Engineer: The site on this thioredoxin family protein from Cognatishimia mixes tryptophans, charged side chains, small polar residues and exposed backbone. How does an antibody cover the greasy parts while satisfying the polar ones?

Target: MNRRDFMLLTAAVSTVPALGYASVDYTKGLIEKHLAAGDTVYVDFKTDWCSTCRAMARRLDVLREENPAYDKHIVFIDVDFDRWGGSSLTKKWNVPSRSTHIVLKGDQELGRVYAKSSARAIGGLLDIALEAATATS

Starting antibody, numbered sequentially along each chain: VH: QVQLVQSGAEVKKPGASVKVSCKASGYTFTEHDIHWVRQAPGQGLEWIGKIFLEEDLTHFNQKFEDRATLTVDRSTSTVYMELSSLRSEDTAVYYCAKSYGGAMDYWGQGTTVTVSS VL: DIQMTQSPSSLSASVGDRVTITCRTSGNIDKGLAWYQQKPGKAPKLLIYNANKLQDAVPSRFSGSGSGTDYTLTISSLQPEDFATYYCQHYDGVIYTFGGGTKVEIK

The predicted pose of the binder on its target:
């Protein structure tokens, strides 16, 4: 094992929760902050008890592992719908239910998926986000 | 020791308004929703609405949307439910309840509102 | 708009009986459902949340099950203090809907 492998061998360190599967839990203003910074934001409106939400999240995790470009260019934020479902966030973006993924950039929603966990549905939304995040305008 | 303590019984005439208070203690007031639920004599539970206290945003059962108002006094950790244009069918026990993870885990003792001529 | 159909509306049972109450929904609610117990003149008490999670201090003879559109509250061995009305309730963060109730009476 050499110096380069040792740097990558602190991979137990590089498997820090922020890699591949990391999402940030929404707090008031977090999405707005990222949008003002020019980030492309992938938002998962979910609850812990929701089986459809878990199926969508598992698919998302698989796709993120398969294509590292998603994590490189997209900010992933989880919104607890039990807490935030009645908030100004869900009113602004017209999110009436859990099991909703949306992609946001600037003042625009670029796409959404409701209650579908297929690779085509989730992967399609991820590819919309990636295209927006890597576009030169 | 979460507590929700409601104001006392009210007797009103048709066409009047009633305002019921719910004072919360024993938890971080703004981190949870307060709901209002009523129960007419011999009937089931009926959800009226809720307030999302972090932003003072309200959501109502469509049936009550034009007659119900929820307000808050943060200095006393108290939510008020006002129901206007009262009818005899509004005679009920009115409960406030705190939600945790979606479910209503703590309830007030109830306030009897009687609407009669 | 999720509608909740609770059955039966009433039942008679003896101490020691196994009691089953059902709640059917008009669409998939993904286990976003609670069960409440209410005794005459008292506020409802939360028993079960998220379809199958037992609330603190609730006796283990109470259990919840189900998925999709069909949900069940079970009392494994009915006790004298369990004669009450039981309500299911769906929640989705914004809209909250109660079932019609099931009265459990002493036989």
């Amino acid at each position: 094992m050499n110096r380069r492998d040792f740097m990558l061998l602190t991979a137990a360190v590089s498997t820090v929760p922020a890699l591949g599967y990391a999402s940030v839990d929404y707090t008031k203003g977090l999405i707005e902050k990222h949008l003002a910074a020019g980030d492309t934001v992938y938002v998962d409106f979910k609850t812990d008890w929701c089986s459809t939400c878990r199926a969508m999240a598992r698919r998302l995790d698989v796709l993120r592992e398969e294509n590292p470009a998603y994590d490189k260019h997209i900010v992933f934020i989880d919104v607890d719908f039990d807490r935030w479902g009645g908030s100004s966030l869900t009113k602004k973006w017209n999110v009436p239910s859990r099991s909703t993924h949306i992609v946001l950039k600037g003042d625009q929603e670029l796409g959404r998926v409701y209650a579908k966990s297929s690779a085509r549905a989730i992967g399609g939304l991820l590819d919309i986000a990636l295209e927006a995040a890597t576009a030169t305008s | 020791q979460v507590q929700l303590v409601q104001s006392g019984a009210e007797v009103k005439k048709p066409g009047a308004s009633v305002k019921v208070s719910c004072k919360a203690s024993g938890y971080t007031f703004t981190e949870h929703d307060i709901h209002w639920v009523r129960q007419a004599p011999g009937q089931g539970l009926e959800w009226i609405g809720k307030i999302f206290l972090e932003e003072d945003l309200t959501h109502f059962n469509q049936k009550f949307e034009d007659r119900a108002t929820l307000t808050v006094d943060r200095s006393t950790s108290t939510v008020y439910m006002e129901l206007s244009s009262l009818r005899s069918e509004d005679t009920a026990v009115y409960y406030c309840a705190k939600s945790y993870g979606g479910a209503m885990d703590y309830w007030g003792q109830g306030t009897t509102v009687t609407v009669s001529s | 708009d999720i509608q909740m159909t609770q059955s039966p509306s009433s039942l008679s049972a003896s101490v020691g009986d196994r009691v089953t109450i059902t709640c059917r929904t008009s669409g998939n609610i993904d286990k976003g459902l609670a069960w409440y117990q209410q005794k005459p003149g008292k506020a409802p008490k939360l028993l079960i949340y998220n379809a199958n999670k037992l609330q603190d201090a609730v006796p283990s003879r109470f259990s919840g099950s189900g998925s999709g559109t069909d949900y069940t509250l079970t009392i494994s061995s009915l006790q004298p203090e369990d004669f009450a009305t039981y309500y299911c309730q769906h929640y989705d963060g914004v809209i909250y809907t109660f079932g019609g109730g099931t009265k459990v009476e002493i036989k």

Analyst: Every structure and outcome here is a model's prediction, with no experiment behind it.

Engineer: With that antibody as the template, what about light Asn50→Val + Gly93→Ile?

Analyst: Asn50 rests against target Trp49, and Gly93 grazes target Phe81, Gly85 and Gly86. The modelled interaction gets weaker. Val50 keeps Trp49 and Ile93 reaches target Pro96 and Ser97, but the antibody shifts and light Asp30 loses its salt bridge to target Arg98, a possible cause.

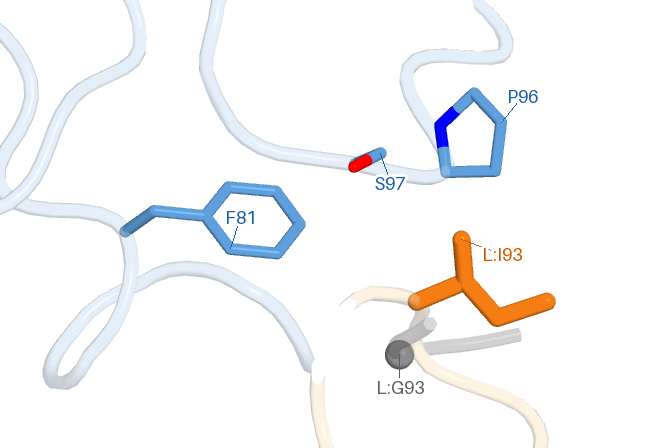
Light Gly93→Ile near target Phe81, Pro96 and Ser97, with the old side chain gray, the new one orange and target residues blue. In every panel, a dashed line is a polar contact in that particular model; some don't hold up in repeat predictions, and the text doesn't count them.

Engineer: And heavy Gly101→Lys + light Gly32→Trp?

Analyst: These glycines only brush target Asp82 and Trp49, respectively. The pair is expected to hurt. Lys101 meets Trp49 and Trp32 meets target Phe81 and Arg98, while light Asp30 and Val94 lose contacts. The added bulk may displace its neighbors.

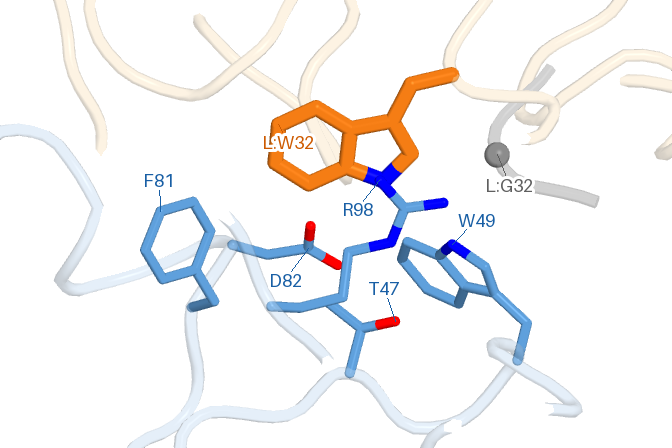
Light Gly32→Trp with target Trp49, Phe81 and Arg98.

Engineer: Heavy Glu54→Leu + light Lys31→Tyr?

Analyst: Glu54 forms a salt bridge with target Arg83 and lies against Trp84; Lys31 skims target Trp49. This candidate is predicted to bind better and becomes the template. Leu54 contacts target Trp84 and Lys28, Tyr31 lightly touches Trp49 and Ser51, and heavy Glu55 gains a salt bridge to Lys28. Leucine may suit the tryptophan's nonpolar face, though either change could be responsible.

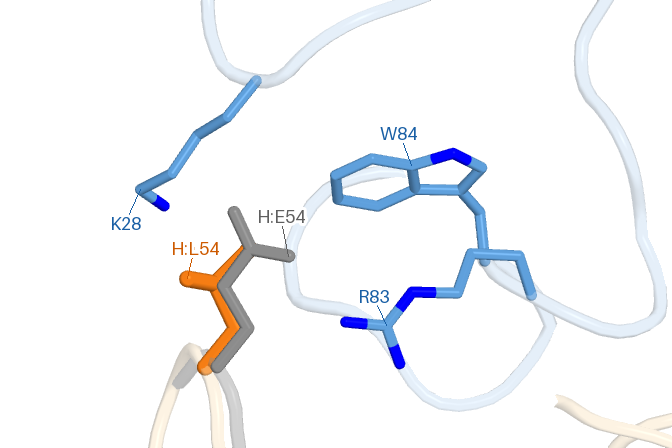
Heavy Glu54→Leu with target Lys28, Arg83 and Trp84.

Engineer: What of heavy His32→Phe + light Asn28→Thr + light Asp30→Ser?

Analyst: His32 and Asn28 are marginal, near target Arg83 and Thr52/Arg98 respectively. Asp30 touches target Cys50, hydrogen-bonds to Ser51 and Thr52, and pairs with Arg98. The predicted effect is strongly negative. Phe32 and Thr28 make no lasting contact, Ser30 has only a backbone bond to Arg98, and heavy-chain bonds to Arg83 disappear. Losing the carboxylate is a plausible cause.

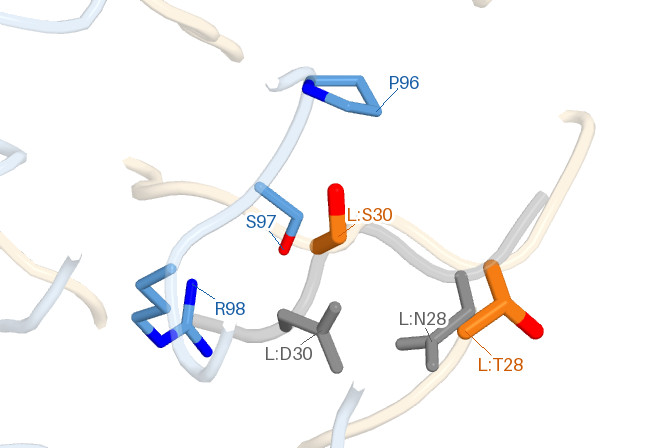
Light Asp30→Ser and Asn28→Thr near target Pro96, Ser97 and Arg98, with the old binder superimposed on the new pose.

Engineer: Take heavy Glu55→Asp + heavy Leu57→Ala + light Val94→Trp.

Analyst: Glu55 and Leu57 lie against target Ser87 and Ser88, with Glu55 also bonding to Ser88 and Lys28. Val94 touches target Phe81 and Gly85. The modelled interaction gets stronger, so this is the new template. Asp55 and Ala57 keep the serine contacts, while Trp94 spreads over target Thr90, Lys91 and Asn94 through Pro96, hydrogen-bonding to Gly85 and Thr90. That broad coverage may outweigh the salt bridges lost to Lys28, Arg83 and Arg98, but no change is isolated.

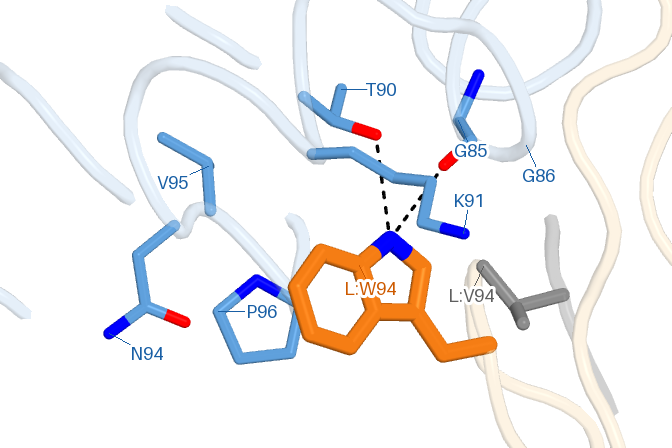
Light Val94→Trp with target Gly85, Thr90, Lys91 and Asn94 through Pro96.

Engineer: How about heavy Tyr100→Arg + light Gly93→Thr?

Analyst: Tyr100 hydrogen-bonds to target Asp80 and touches Asp82 and Arg83; Gly93 shares a backbone bond with target Pro96. Together they are expected to help, and both enter the template. Direct contacts don't explain it: Arg100 finds no steady partner and Thr93 merely skims Pro96 and Ser97. Light Asp30 and Asp92 gain backbone bonds to target Arg98, and Asp92 to Ser97, so the loops may sit better, although light Trp94 loses its Gly85 and Thr90 bonds.

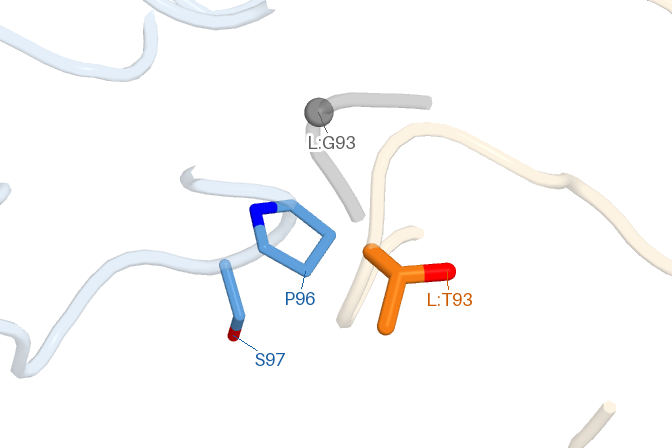
Light Gly93→Thr beside target Pro96 and Ser97, with the old binder superimposed on the new pose.

Engineer: Light Asn50→Ile + Thr93→Leu?

Analyst: Asn50 still rests on target Trp49, with Thr93 at the edge of Pro96 and Ser97. By the model, this candidate is much less likely to bind. Ile50 retains Trp49, and Leu93 touches Pro96 and bonds to its backbone. However, light Asp30 loses target Cys50 and the Ser51 backbone, and heavy Phe52 leaves target Arg83. Local gains apparently come at the expense of the wider fit.

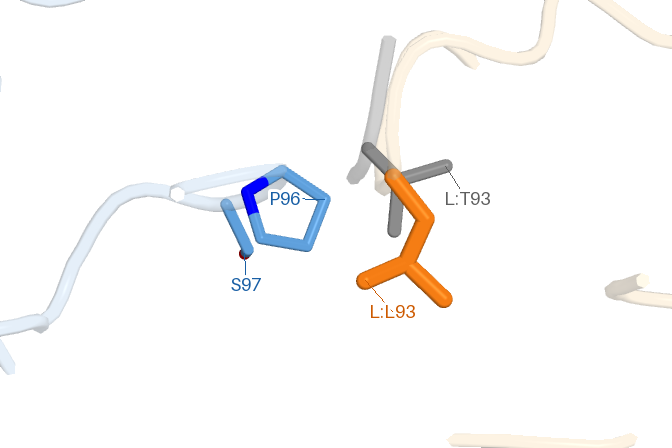
Light Thr93→Leu beside target Pro96 and Ser97.

Engineer: Suppose light Asn50→Tyr + Asp92→Tyr.

Analyst: Asn50 has its Trp49 contact; Asp92 makes backbone bonds to target Ser97 and Arg98, plus a salt bridge to Arg98. The modelled interaction gets far weaker. Tyr50 adds a hydrogen bond to target Asp82 and Tyr92 one to target Tyr114, but the salt bridge goes, along with heavy-chain contacts to Arg83. An aromatic ring may be a poor substitute for charge beside Arg98.

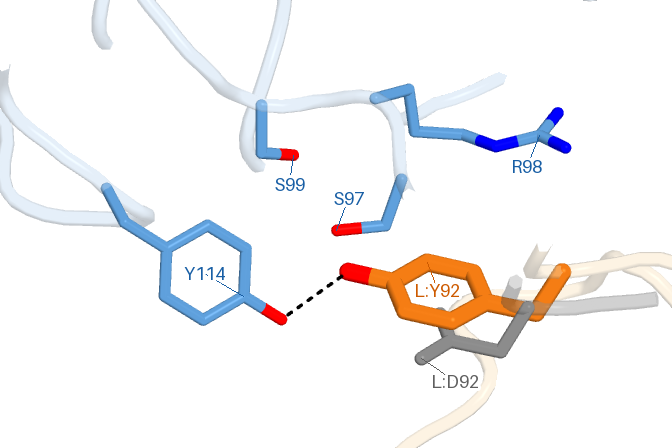
Light Asp92→Tyr with target Ser97, Arg98 and Tyr114.

Engineer: And heavy Leu54→Ile + Gly101→Asn?

Analyst: Leu54 lies against target Trp84, its backbone bonded to Lys28; Gly101 grazes target Asp82. The predicted effect is negative. Ile54 touches Arg83 and Trp84 without the Lys28 bond, Asn101 meets Asp82, and light Asp30 loosens from Cys50 and Ser51. Isoleucine's branching or the extra bulk at 101 might disturb the fit.

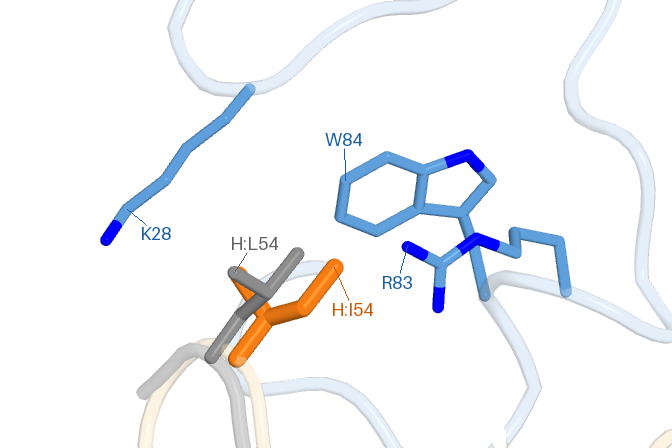
Heavy Leu54→Ile with target Lys28, Arg83 and Trp84.

Engineer: What happens with heavy Asp55→Gly + light Trp94→Tyr?

Analyst: Asp55 hydrogen-bonds to the side chain and backbone of target Ser88, and Trp94 covers the patch from Thr90 to Pro96. These changes are expected to hurt badly. No reliable arrangement emerges, so new contacts are unknown. Removing a hydrogen-bond acceptor and shrinking the ring could each matter.

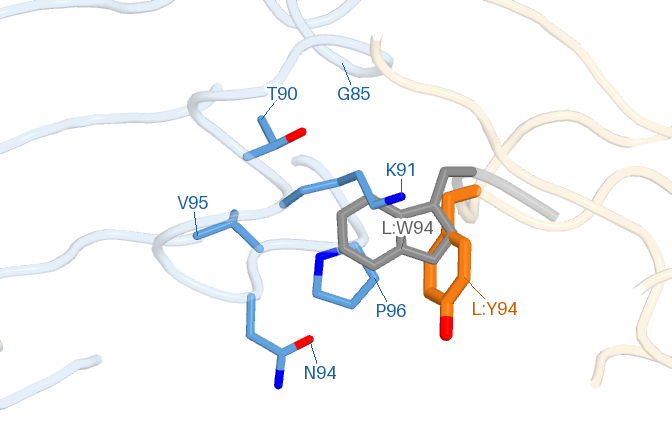
Light Trp94→Tyr near target Thr90, Lys91 and Pro96, with the variant superimposed on the template's pose.

Engineer: Heavy Ala57→Asp + light Gly32→Met + light Tyr91→Ile?

Analyst: Ala57 sits against target Ser87 and Ser88, Gly32 brushes target Trp49 and Arg98, and Tyr91 touches Trp49 while its backbone bonds to Arg98. The candidate is predicted to bind far worse. Its placement is too uncertain to read contacts or single out a cause.

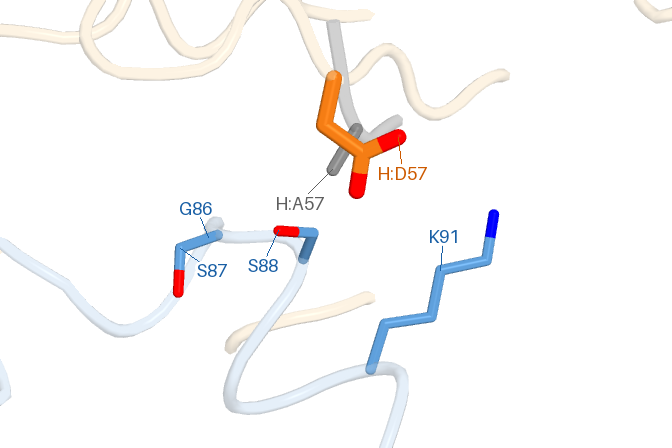
Heavy Ala57→Asp near target Gly86, Ser87, Ser88 and Lys91.

Engineer: Consider heavy Ala57→Tyr + light Asp30→Leu + light Trp94→Tyr.

Analyst: Ala57 meets those same serines, Asp30 bonds to target Ser51, Thr52 and Arg98, and Trp94 spans its patch. Binding becomes much less likely, by the model, which cannot settle on a placement. Leucine cannot reproduce aspartate's side-chain hydrogen bonds, but either tyrosine could also contribute.

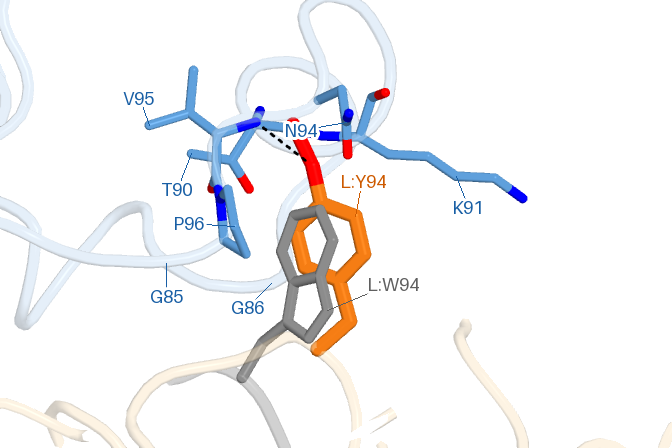
Light Trp94→Tyr with target Gly85, Thr90, Lys91 and Pro96.

Engineer: What about light Gly32→Asn + Thr93→Ser?

Analyst: Both are peripheral, Gly32 by target Trp49 and Arg98, Thr93 by Pro96 and Ser97. The predicted effect is sharply negative. Asn32 hydrogen-bonds to Arg98, Ser93 skims Pro96, and light Trp94 regains its Gly85 and Thr90 bonds. Yet light Ile29 and heavy Thr30 lose backbone bonds to Arg98 and Arg83. As with tryptophan and methionine, a side chain at light 32 may be hard to accommodate.

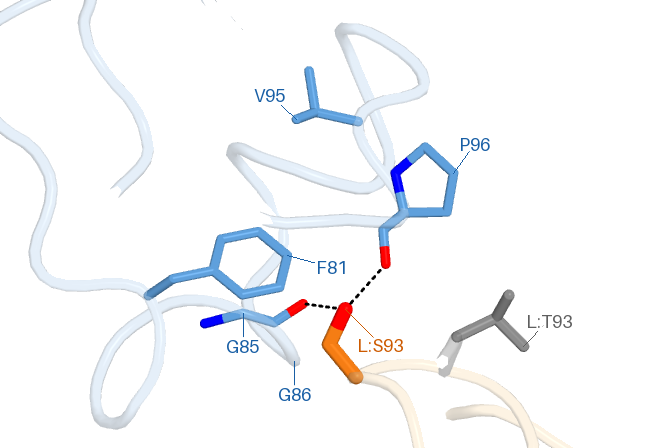
Light Thr93→Ser near target Phe81, Val95 and Pro96, with the old binder superimposed on the new pose.

Engineer: And heavy Ala57→Asn + light Asp30→Glu?

Analyst: Ala57 touches target Ser87 and Ser88; Asp30 contacts Cys50 and bonds to Arg98 and to both backbone and side chains of Ser51 and Thr52. The modelled interaction gets weaker. Asn57 adds bonds to the target's Gly86 and Ser87 backbone. Glu30 keeps the hydroxyl and Arg98 bonds but loses Cys50 and the Ser51 and Thr52 backbone, suggesting it is too long.

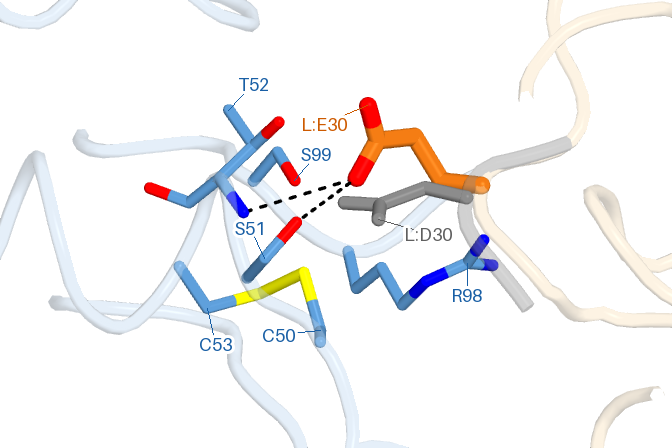
Light Asp30→Glu with target Cys50, Ser51, Thr52 and Arg98.

Engineer: Which design comes out best?

Analyst: The template carrying heavy Glu54→Leu + Glu55→Asp + Leu57→Ala + Tyr100→Arg and light Lys31→Tyr + Gly93→Thr + Val94→Trp. It is predicted to bind far better than the start, with a confidently modelled interface.

Its sequence: VH: QVQLVQSGAEVKKPGASVKVSCKASGYTFTEHDIHWVRQAPGQGLEWIGKIFLLDDATHFNQKFEDRATLTVDRSTSTVYMELSSLRSEDTAVYYCAKSRGGAMDYWGQGTTVTVSS VL: DIQMTQSPSSLSASVGDRVTITCRTSGNIDYGLAWYQQKPGKAPKLLIYNANKLQDAVPSRFSGSGSGTDYTLTISSLQPEDFATYYCQHYDTWIYTFGGGTKVEIK

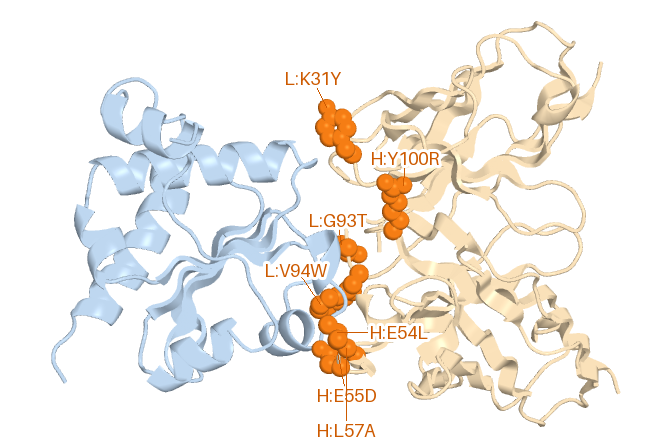
The final complex, with the target pale blue, the binder pale orange and side chains differing from the start as orange spheres.

Engineer: So what does this target want?

Analyst: Changes came in groups, so individual preferences are inferred. The predictions favor short acidic side chains at light 30 for target Ser51 and Thr52, light 92 for Arg98, and heavy 55 for Ser88. They favor tryptophan at light 94 over the Thr90 to Pro96 patch, heavy Phe52 and Leu54 against Trp84, and light Tyr31, Asn50 and Tyr91 around Trp49. They lean toward alanine at heavy 57, threonine at light 93, and glycine at light 32 and heavy 101. They disfavor greasier residues at light 50, a smaller ring at light 94, and new contacts that cost the existing hold on target Cys50 through Thr52, Arg83 and Arg98.